# Nanobody design against a UspA domain-containing protein

The target is a UspA domain-containing protein from Actinomycetes.

Target sequence: MHVIVATDGSKQSLAAAKKLKSFADPTKITDISVIAVIRPLASVAFADELSGGSTYAAGPETSFRRAAEAASEVVAAVFDGWGPTVHKRIRSGSPANELIKAAKQLDAGLVVVASGGRGLSDAVLVGSTAQRVQHYAPCPVLVVRPKPRQRR

Starting nanobody, numbered sequentially along the chain: QVQLVESGGGLVQAGGSLRLSCAASRRTVYPLEMAWFRQAPGKEREFVAKIRTFTGSTTYGDSVKGRFTISRDNAEYLVYLQMDSLKPEDTAVYYCAASDYISDDVGEEEFQYWGQGTQVTVSS

Predicted complex (target, then binder):
Amino acid sequence: MHVIVATDGSKQSLAAAKKLKSFADPTKITDISVIAVIRPLASVAFADELSGGSTYAAGPETSFRRAAEAASEVVAAVFDGWGPTVHKRIRSGSPANELIKAAKQLDAGLVVVASGGRGLSDAVLVGSTAQRVQHYAPCPVLVVRPKPRQRR
Amino acid sequence: QVQLVESGGGLVQAGGSLRLSCAASRRTVYPLEMAWFRQAPGKEREFVAKIRTFTGSTTYGDSVKGRFTISRDNAEYLVYLQMDSLKPEDTAVYYCAASDYISDDVGEEEFQYWGQGTQVTVSS
């Protein structure tokens, strides 16, 4: 099957990838697509062209794209030498919607998402992404929750 | 594996300034977060400052807030610590650290890669 592993650069999304590897049979997985979703920034950049146009607009978008590349590389490395063919993909848009679209486009057999934490977007909480993917994905969804801190 | 090399340490008089640099070598992709920690003799390692490499967002330890500034140069894979208004209690070995993930915590356990440290000595 084709497995999608979502990352937002957070500790929790890296832990979700490691959790999958901890129990899954790699001989039943043909492909793993590590998908990072970034938010588009273009509308703000066009409105603020006083400082020289697209040259300045490329800075923030370049930083987010480089961060998404770094996050996807780190998560992809979890699966080095494990068996499945690993792909790294960056998508732009709403995290849940882009993951659901990718699951349809790739005919995915599983989508792995983390619950909790913050990632590449300081303003977006992870819980709502996992819930929306769980409700609308065309395949099984593995939601990995963070390990609880000490209780008692 | 990431290797981190600190530079810029030395001896400086109280009230003076010093700039530390940290280079990430043998890395094709730079870390998501980079930080400075320090350890004075006989004390535990203390968080100094952290920067998120993709936004430039910064976090500072209470004892250095307003005096120290963390910054980055992503083109050179460098992180800097500008230390102003130095005090004798800032005397320590300063360590550069890096993380493969984004975290809201600032503990040592959140960082996977560490430099060997550079000595900063502030004379009174």
């Amino acid at each position: 099957m084709h497995v999608i592993v979502a990352t937002d650069g957070s500790k929790q999304s890296l832990a979700a990838a490691k959790k999958l590897k901890s129990f899954a049979d790699p001989t039943k997985i043909t492909d793993i697509s590590v998908i990072a979703v970034i938010r588009p920034l273009a509308s703000v950049a066009f409105a603020d062209e006083l400082s020289g146009g697209s040259t300045y607009a490329a800075g923030p978008e370049t930083s987010f794209r480089r961060a998404a590349e770094a996050a996807s590389e780190v998560v992809a490395a979890v699966f080095d030498g494990w068996g499945p063919t690993v792909h790294k993909r960056i998508r732009s848009g709403s995290p849940a919607n882009e993951l659901i679209k990718a699951a349809k486009q790739l005919d995915a057999g599983l989508v792995v998402v983390a619950s909790g934490g913050r990632g590449l977007s300081d303003a977006v909480l992870v819980g709502s992404t996992a819930q929306r993917v769980q409700h609308y994905a065309p395949c099984p969804v593995l939601v990995v929750r963070p390990k609880p801190r000490q209780r008692r | 594996q990431v290797q981190l090399v600190e530079s810029g340490g030395g001896l400086v008089q109280a009230g003076g300034s010093l700039r530390l640099s940290c280079a990430a070598s043998r890395r094709t992709v730079y870390p998501l977060e980079m930080a400075w920690f320090r350890q004075a003799p006989g004390k535990e390692r203390e968080f100094v400052a952290k920067i998120r490499t993709f936004t430039g967002s910064t976090t500072y330890g209470d004892s250095v807030k307003g005096r120290f500034t963390i910054s980055r140069d992503n083109a050179e894979y460098l992180v800097y610590l500008q230390m102003d208004s130095l005090k004798p209690e800032d005397t320590a070995v300063y360590y550069c650290a890096a993380s493969d993930y984004i975290s809201d915590d600032v503990g040592e356990e959140e960082f996977q890669y560490w430099g060997q440290g550079t000595q900063v000595t502030v004379s009174s």

All structures and binding outcomes here are computed predictions, not laboratory measurements.

## The far end of CDR3

Q: What does E110Q, in the binder's CDR3, do to the starting design?

A: It is expected to reduce affinity sharply, so the starting design remains the baseline. Binder Glu110 forms a salt bridge with target Lys11, whereas the Gln110 variant cannot be placed reliably on the target. Glutamine is similar in size but neutral, which suggests that the charge matters.

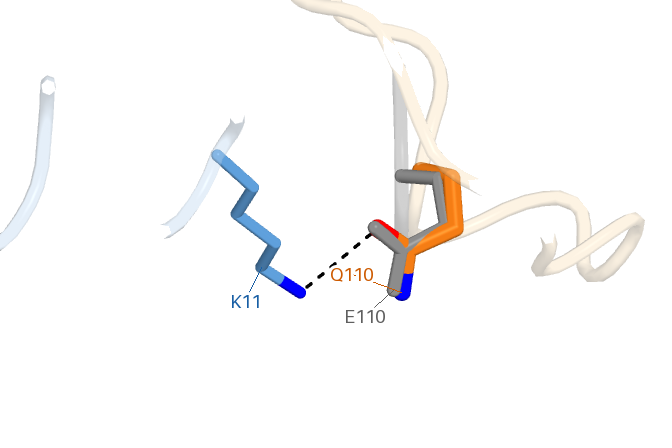
E110Q beside target Lys11, with the old side chain gray, the new one orange and the target blue. Here and below, any dashes link polar atoms that lie close in one sampled model; the text follows the consensus of the predictions, so the two can differ.

Q: How does G107D, also in CDR3, fare?

A: Predicted affinity is about the same, and the baseline stays. Neither glycine nor aspartate holds a steady contact here. The pose shifts and binder Phe54 gains a backbone hydrogen bond to target Ser63, without evident benefit.

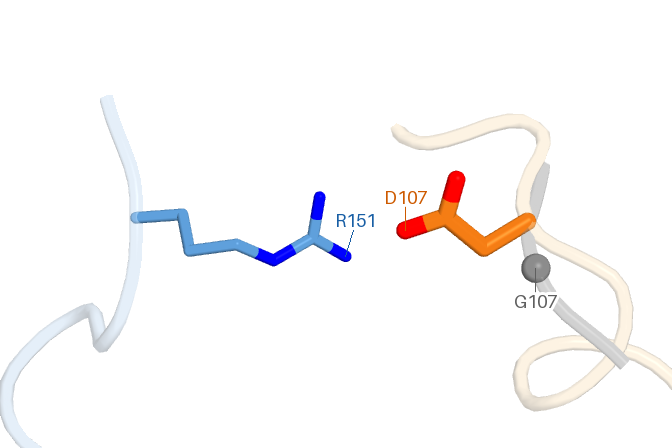
G107D, shown with target Arg151.

## CDR2 and neighbouring loops

Q: What comes of T55D in CDR2?

A: This replacement outperforms the starting design in silico and becomes the baseline. Binder Asp55 rests against target Phe64, as threonine did. Elsewhere, binder Leu32 loses contact with target Ala71, and binder Arg52 loses its salt bridge to target Asp122. These contacts do not explain the gain.

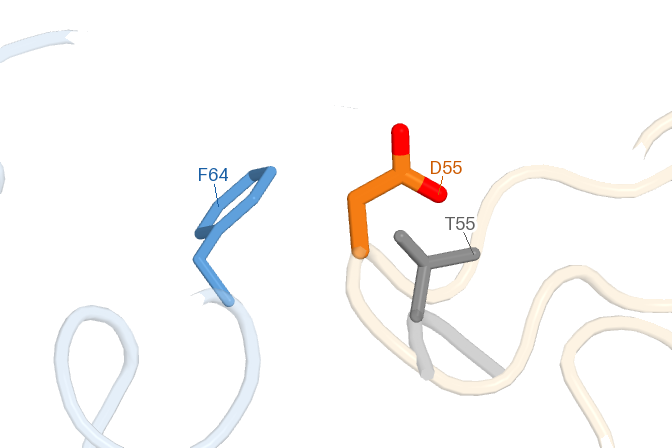
T55D beside target Phe64.

Q: What happens with S57R/E110D, in CDR2 and CDR3?

A: The pair is expected to enhance affinity, and both join T55D in the baseline. Binder Ser57 had no steady partner, but Arg57 forms a salt bridge with target Asp122, despite lying near the positive target Arg118. Binder Asp110 keeps glutamate's packing and salt bridge with target Lys11. The pose shifts, and binder Arg52 regains its bridge to target Asp122. Better charge pairing may help, but neither replacement is tested alone, so neither can take the credit.

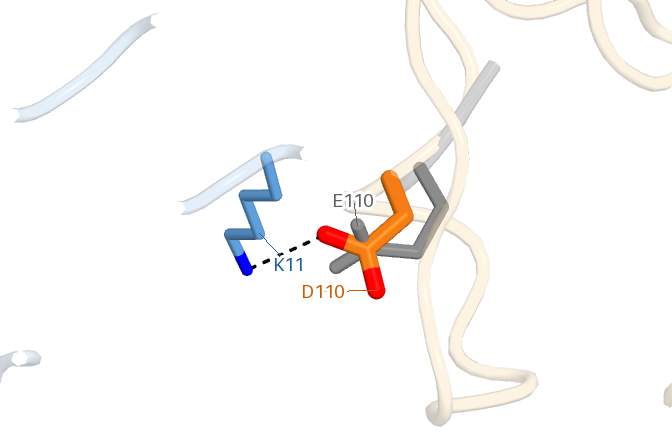
E110D beside target Lys11.

## CDR1 and the body of CDR3

Q: How does Y30F/I102R, spanning CDR1 and CDR3, compare?

A: It underperforms by a wide margin in silico and is dropped. In the baseline, binder Tyr30 lies along target Arg66, Ala67 and Ala70. Binder Ile102 nestles against target Gly9, Gly119 and Leu120, and its backbone hydrogen-bonds to those of target Gly9 and Lys11. The variant has no dependable modelled position. A long, charged arginine may suit isoleucine's niche poorly, or the tyrosine hydroxyl may be missed; this trial cannot separate the two.

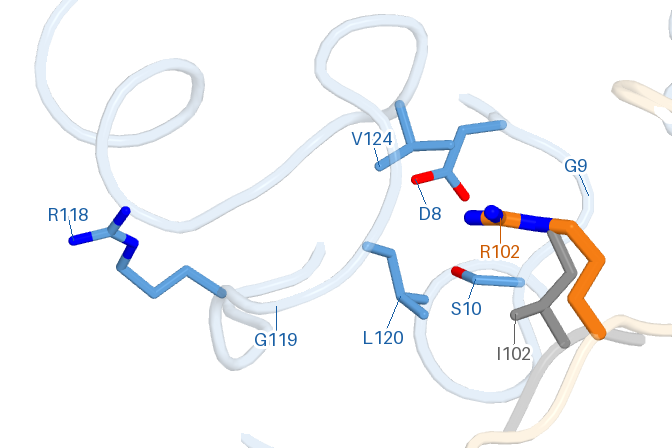
I102R among target Asp8, Gly9, Ser10, Arg118, Gly119, Leu120 and Val124.

Q: What is the effect of D100L in CDR3?

A: It is expected to enhance affinity and is carried into the baseline. Both the old aspartate and the new leucine sit against target Val74, on a helix. The partner is unchanged, so the likely reason is chemical: leucine offers valine a nonpolar surface, whereas aspartate is costly to pull away from water.

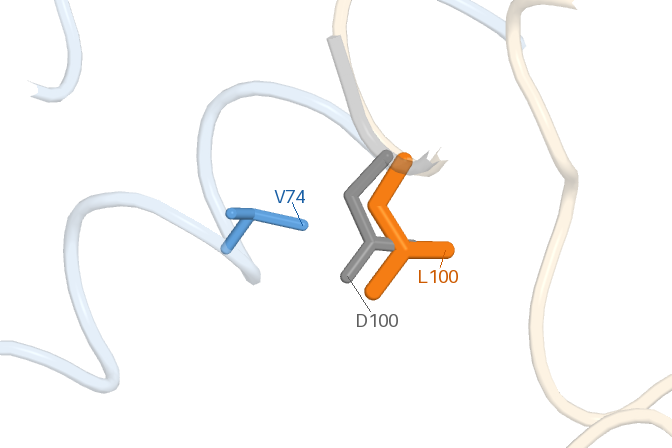
D100L beside target Val74.

Q: Where does Y30L/Y101R, in CDR1 and CDR3, lead?

A: A large reduction in affinity is predicted, and the baseline stands. Binder Tyr30 had covered target Arg66, Ala67 and Ala70, while binder Tyr101 leaned on target Lys11 and Leu14. With both rings gone, no trustworthy arrangement of the complex emerges. Lost packing could be responsible, as could repulsion between the new arginine and target Lys11, but neither replacement is isolated.

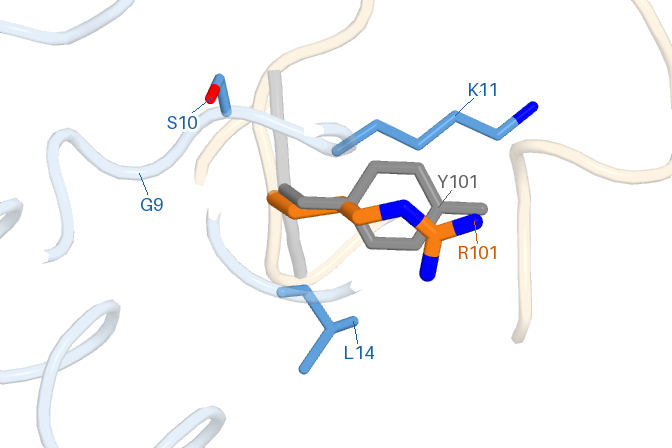
Y101R laid onto the earlier design's pose, with target Gly9, Ser10, Lys11 and Leu14.

Q: What does G107D do on the present baseline?

A: Expected affinity again hardly moves, and glycine stays. This CDR3 position has no lasting target contact with either residue, which probably leaves the added charge little to contribute.

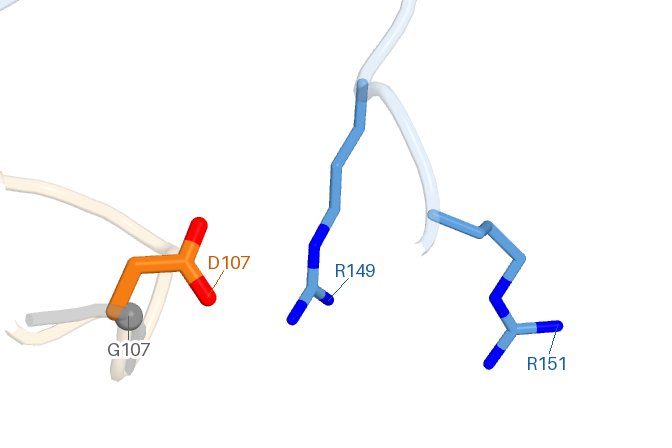
G107D, shown with target Arg149 and Arg151.

Q: And S99A, near the start of CDR3?

A: The variant performs about as well as the baseline in silico and is not kept. Neither serine nor alanine engages the target steadily, so the hydroxyl appears dispensable.

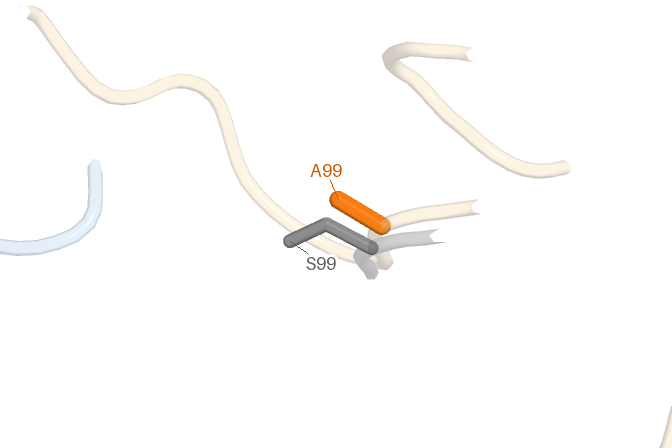
S99A, with no target residue near enough to draw.

Q: How does Y30K in CDR1 perform?

A: It is expected to reduce affinity, so tyrosine remains. Where binder Tyr30 spread across target Arg66, Ala67 and Ala70, lysine only grazes Ala70. Binder Phe54 also loses its packing against target Ser63. A slender, flexible chain probably covers this helix less well than a ring, and its positive charge may be unwelcome near target Arg66.

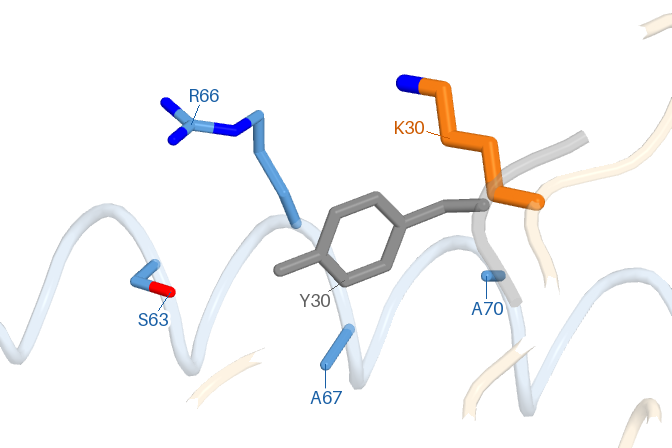
Y30K, shown with target Ser63, Arg66, Ala67 and Ala70.

Q: What follows from S103L in CDR3?

A: In silico it underperforms heavily, and the baseline is retained. Binder Ser103 just brushes target Lys11, while leucine finds no steady partner. Binder Tyr101 gains contact with target Val74, and binder Asp104 gains a hydrogen bond to target Gln12, but binder Asp110 stops packing against target Lys11. The bulkier residue may disturb the loop, although the contacts do not clearly account for so large a drop.

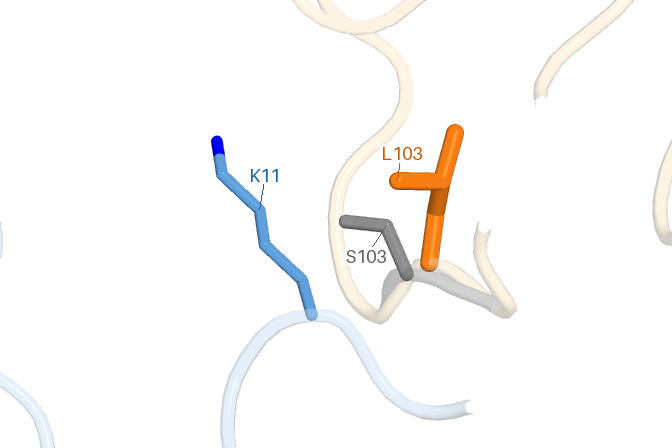
S103L, shown with target Lys11.

## Around the target's charged residues

Q: What about G107Q, a neutral replacement in CDR3?

A: Predicted affinity is essentially unchanged, and the baseline keeps Gly107. Like glycine and aspartate, glutamine makes no persistent contact, consistent with a tolerant position outside the binding surface.

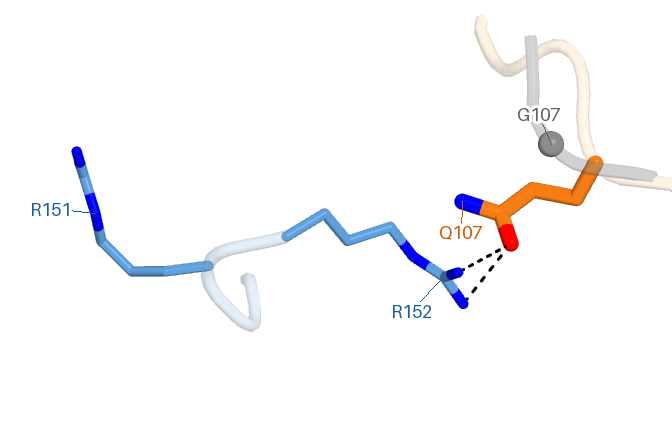
G107Q, shown with target Arg151 and Arg152.

Q: How does the baseline respond to D110Q in CDR3?

A: The replacement is expected to reduce affinity greatly and is discarded. Binder Asp110 both packs against target Lys11 and forms a salt bridge with it, while glutamine makes only glancing contact. Either acid supports the bridge, and glutamine fares badly in place of each, so charge seems more important here than length.

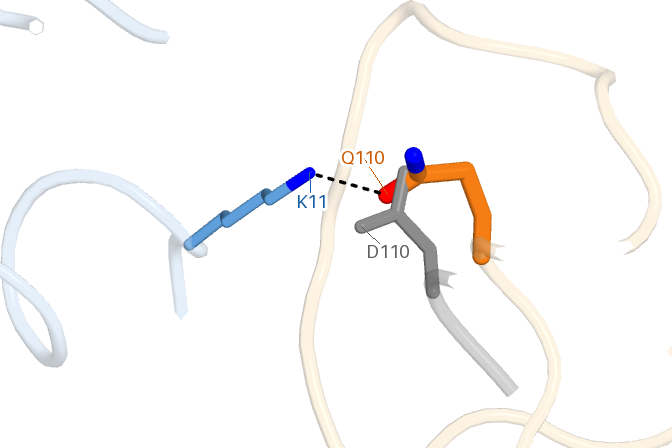
D110Q beside target Lys11.

Q: What does E109D do at the adjacent CDR3 position?

A: It comes out roughly level in silico, leaving the baseline as it is. Binder Glu109 only skims target Arg151, and the shorter aspartate has no steady contact. That marginal touch apparently contributes little.

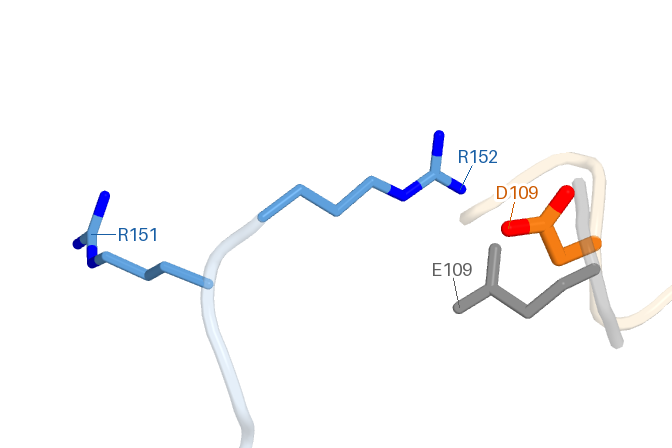
E109D, shown with target Arg151 and Arg152.

Q: What is the outcome of R52A in CDR2?

A: No appreciable change in affinity is expected, and Arg52 stays. Alanine gives up the salt bridge to target Asp122 and makes no steady contact of its own, while binder Arg57 gains a hydrogen bond to the backbone of target Gly119. Arg57, which also pairs with Asp122, may make the lost bridge redundant.

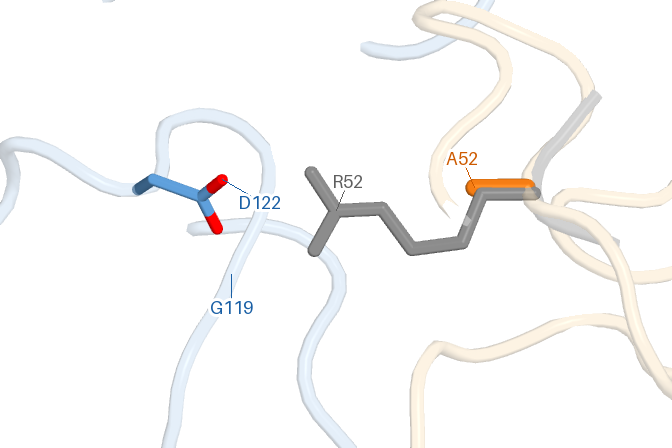
R52A, shown with target Gly119 and Asp122.

## The whole interface

The best design carries T55D/S57R/D100L/E110D. It far outperforms the starting nanobody in silico, and its interface is predicted with confidence.

Final sequence: QVQLVESGGGLVQAGGSLRLSCAASRRTVYPLEMAWFRQAPGKEREFVAKIRTFDGRTTYGDSVKGRFTISRDNAEYLVYLQMDSLKPEDTAVYYCAASLYISDDVGEEDFQYWGQGTQVTVSS

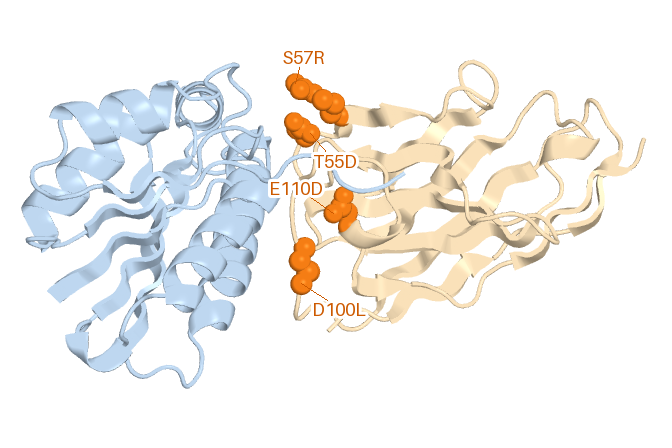
The final complex, with the target pale blue, the binder pale orange and the side chains of T55D/S57R/D100L/E110D as orange spheres.

The predictions favor an acid at binder position 110 to pair with target Lys11. Along the target's helix, they favor a broad side chain such as binder Tyr30 over Arg66, Ala67 and Ala70, and a nonpolar one such as binder Leu100 against Val74. In CDR2 they favor Asp55, for unclear reasons, and Arg57 facing target Asp122, though that replacement is tested only alongside E110D.

Binder Tyr101 and Ile102 appear worth preserving for their packing and for Ile102's backbone hydrogen bonds, but the evidence comes from double replacements. Binder Leu32 and Phe54 add nonpolar contacts, and binder Asp105 pairs with target Arg149; no trial varies these residues.

The predictions argue against neutralizing binder position 110, placing lysine at 30 or leucine at 103, and making either Y30F/I102R or Y30L/Y101R. The replacements tried at binder positions 52, 99, 107 and 109 make little computed difference.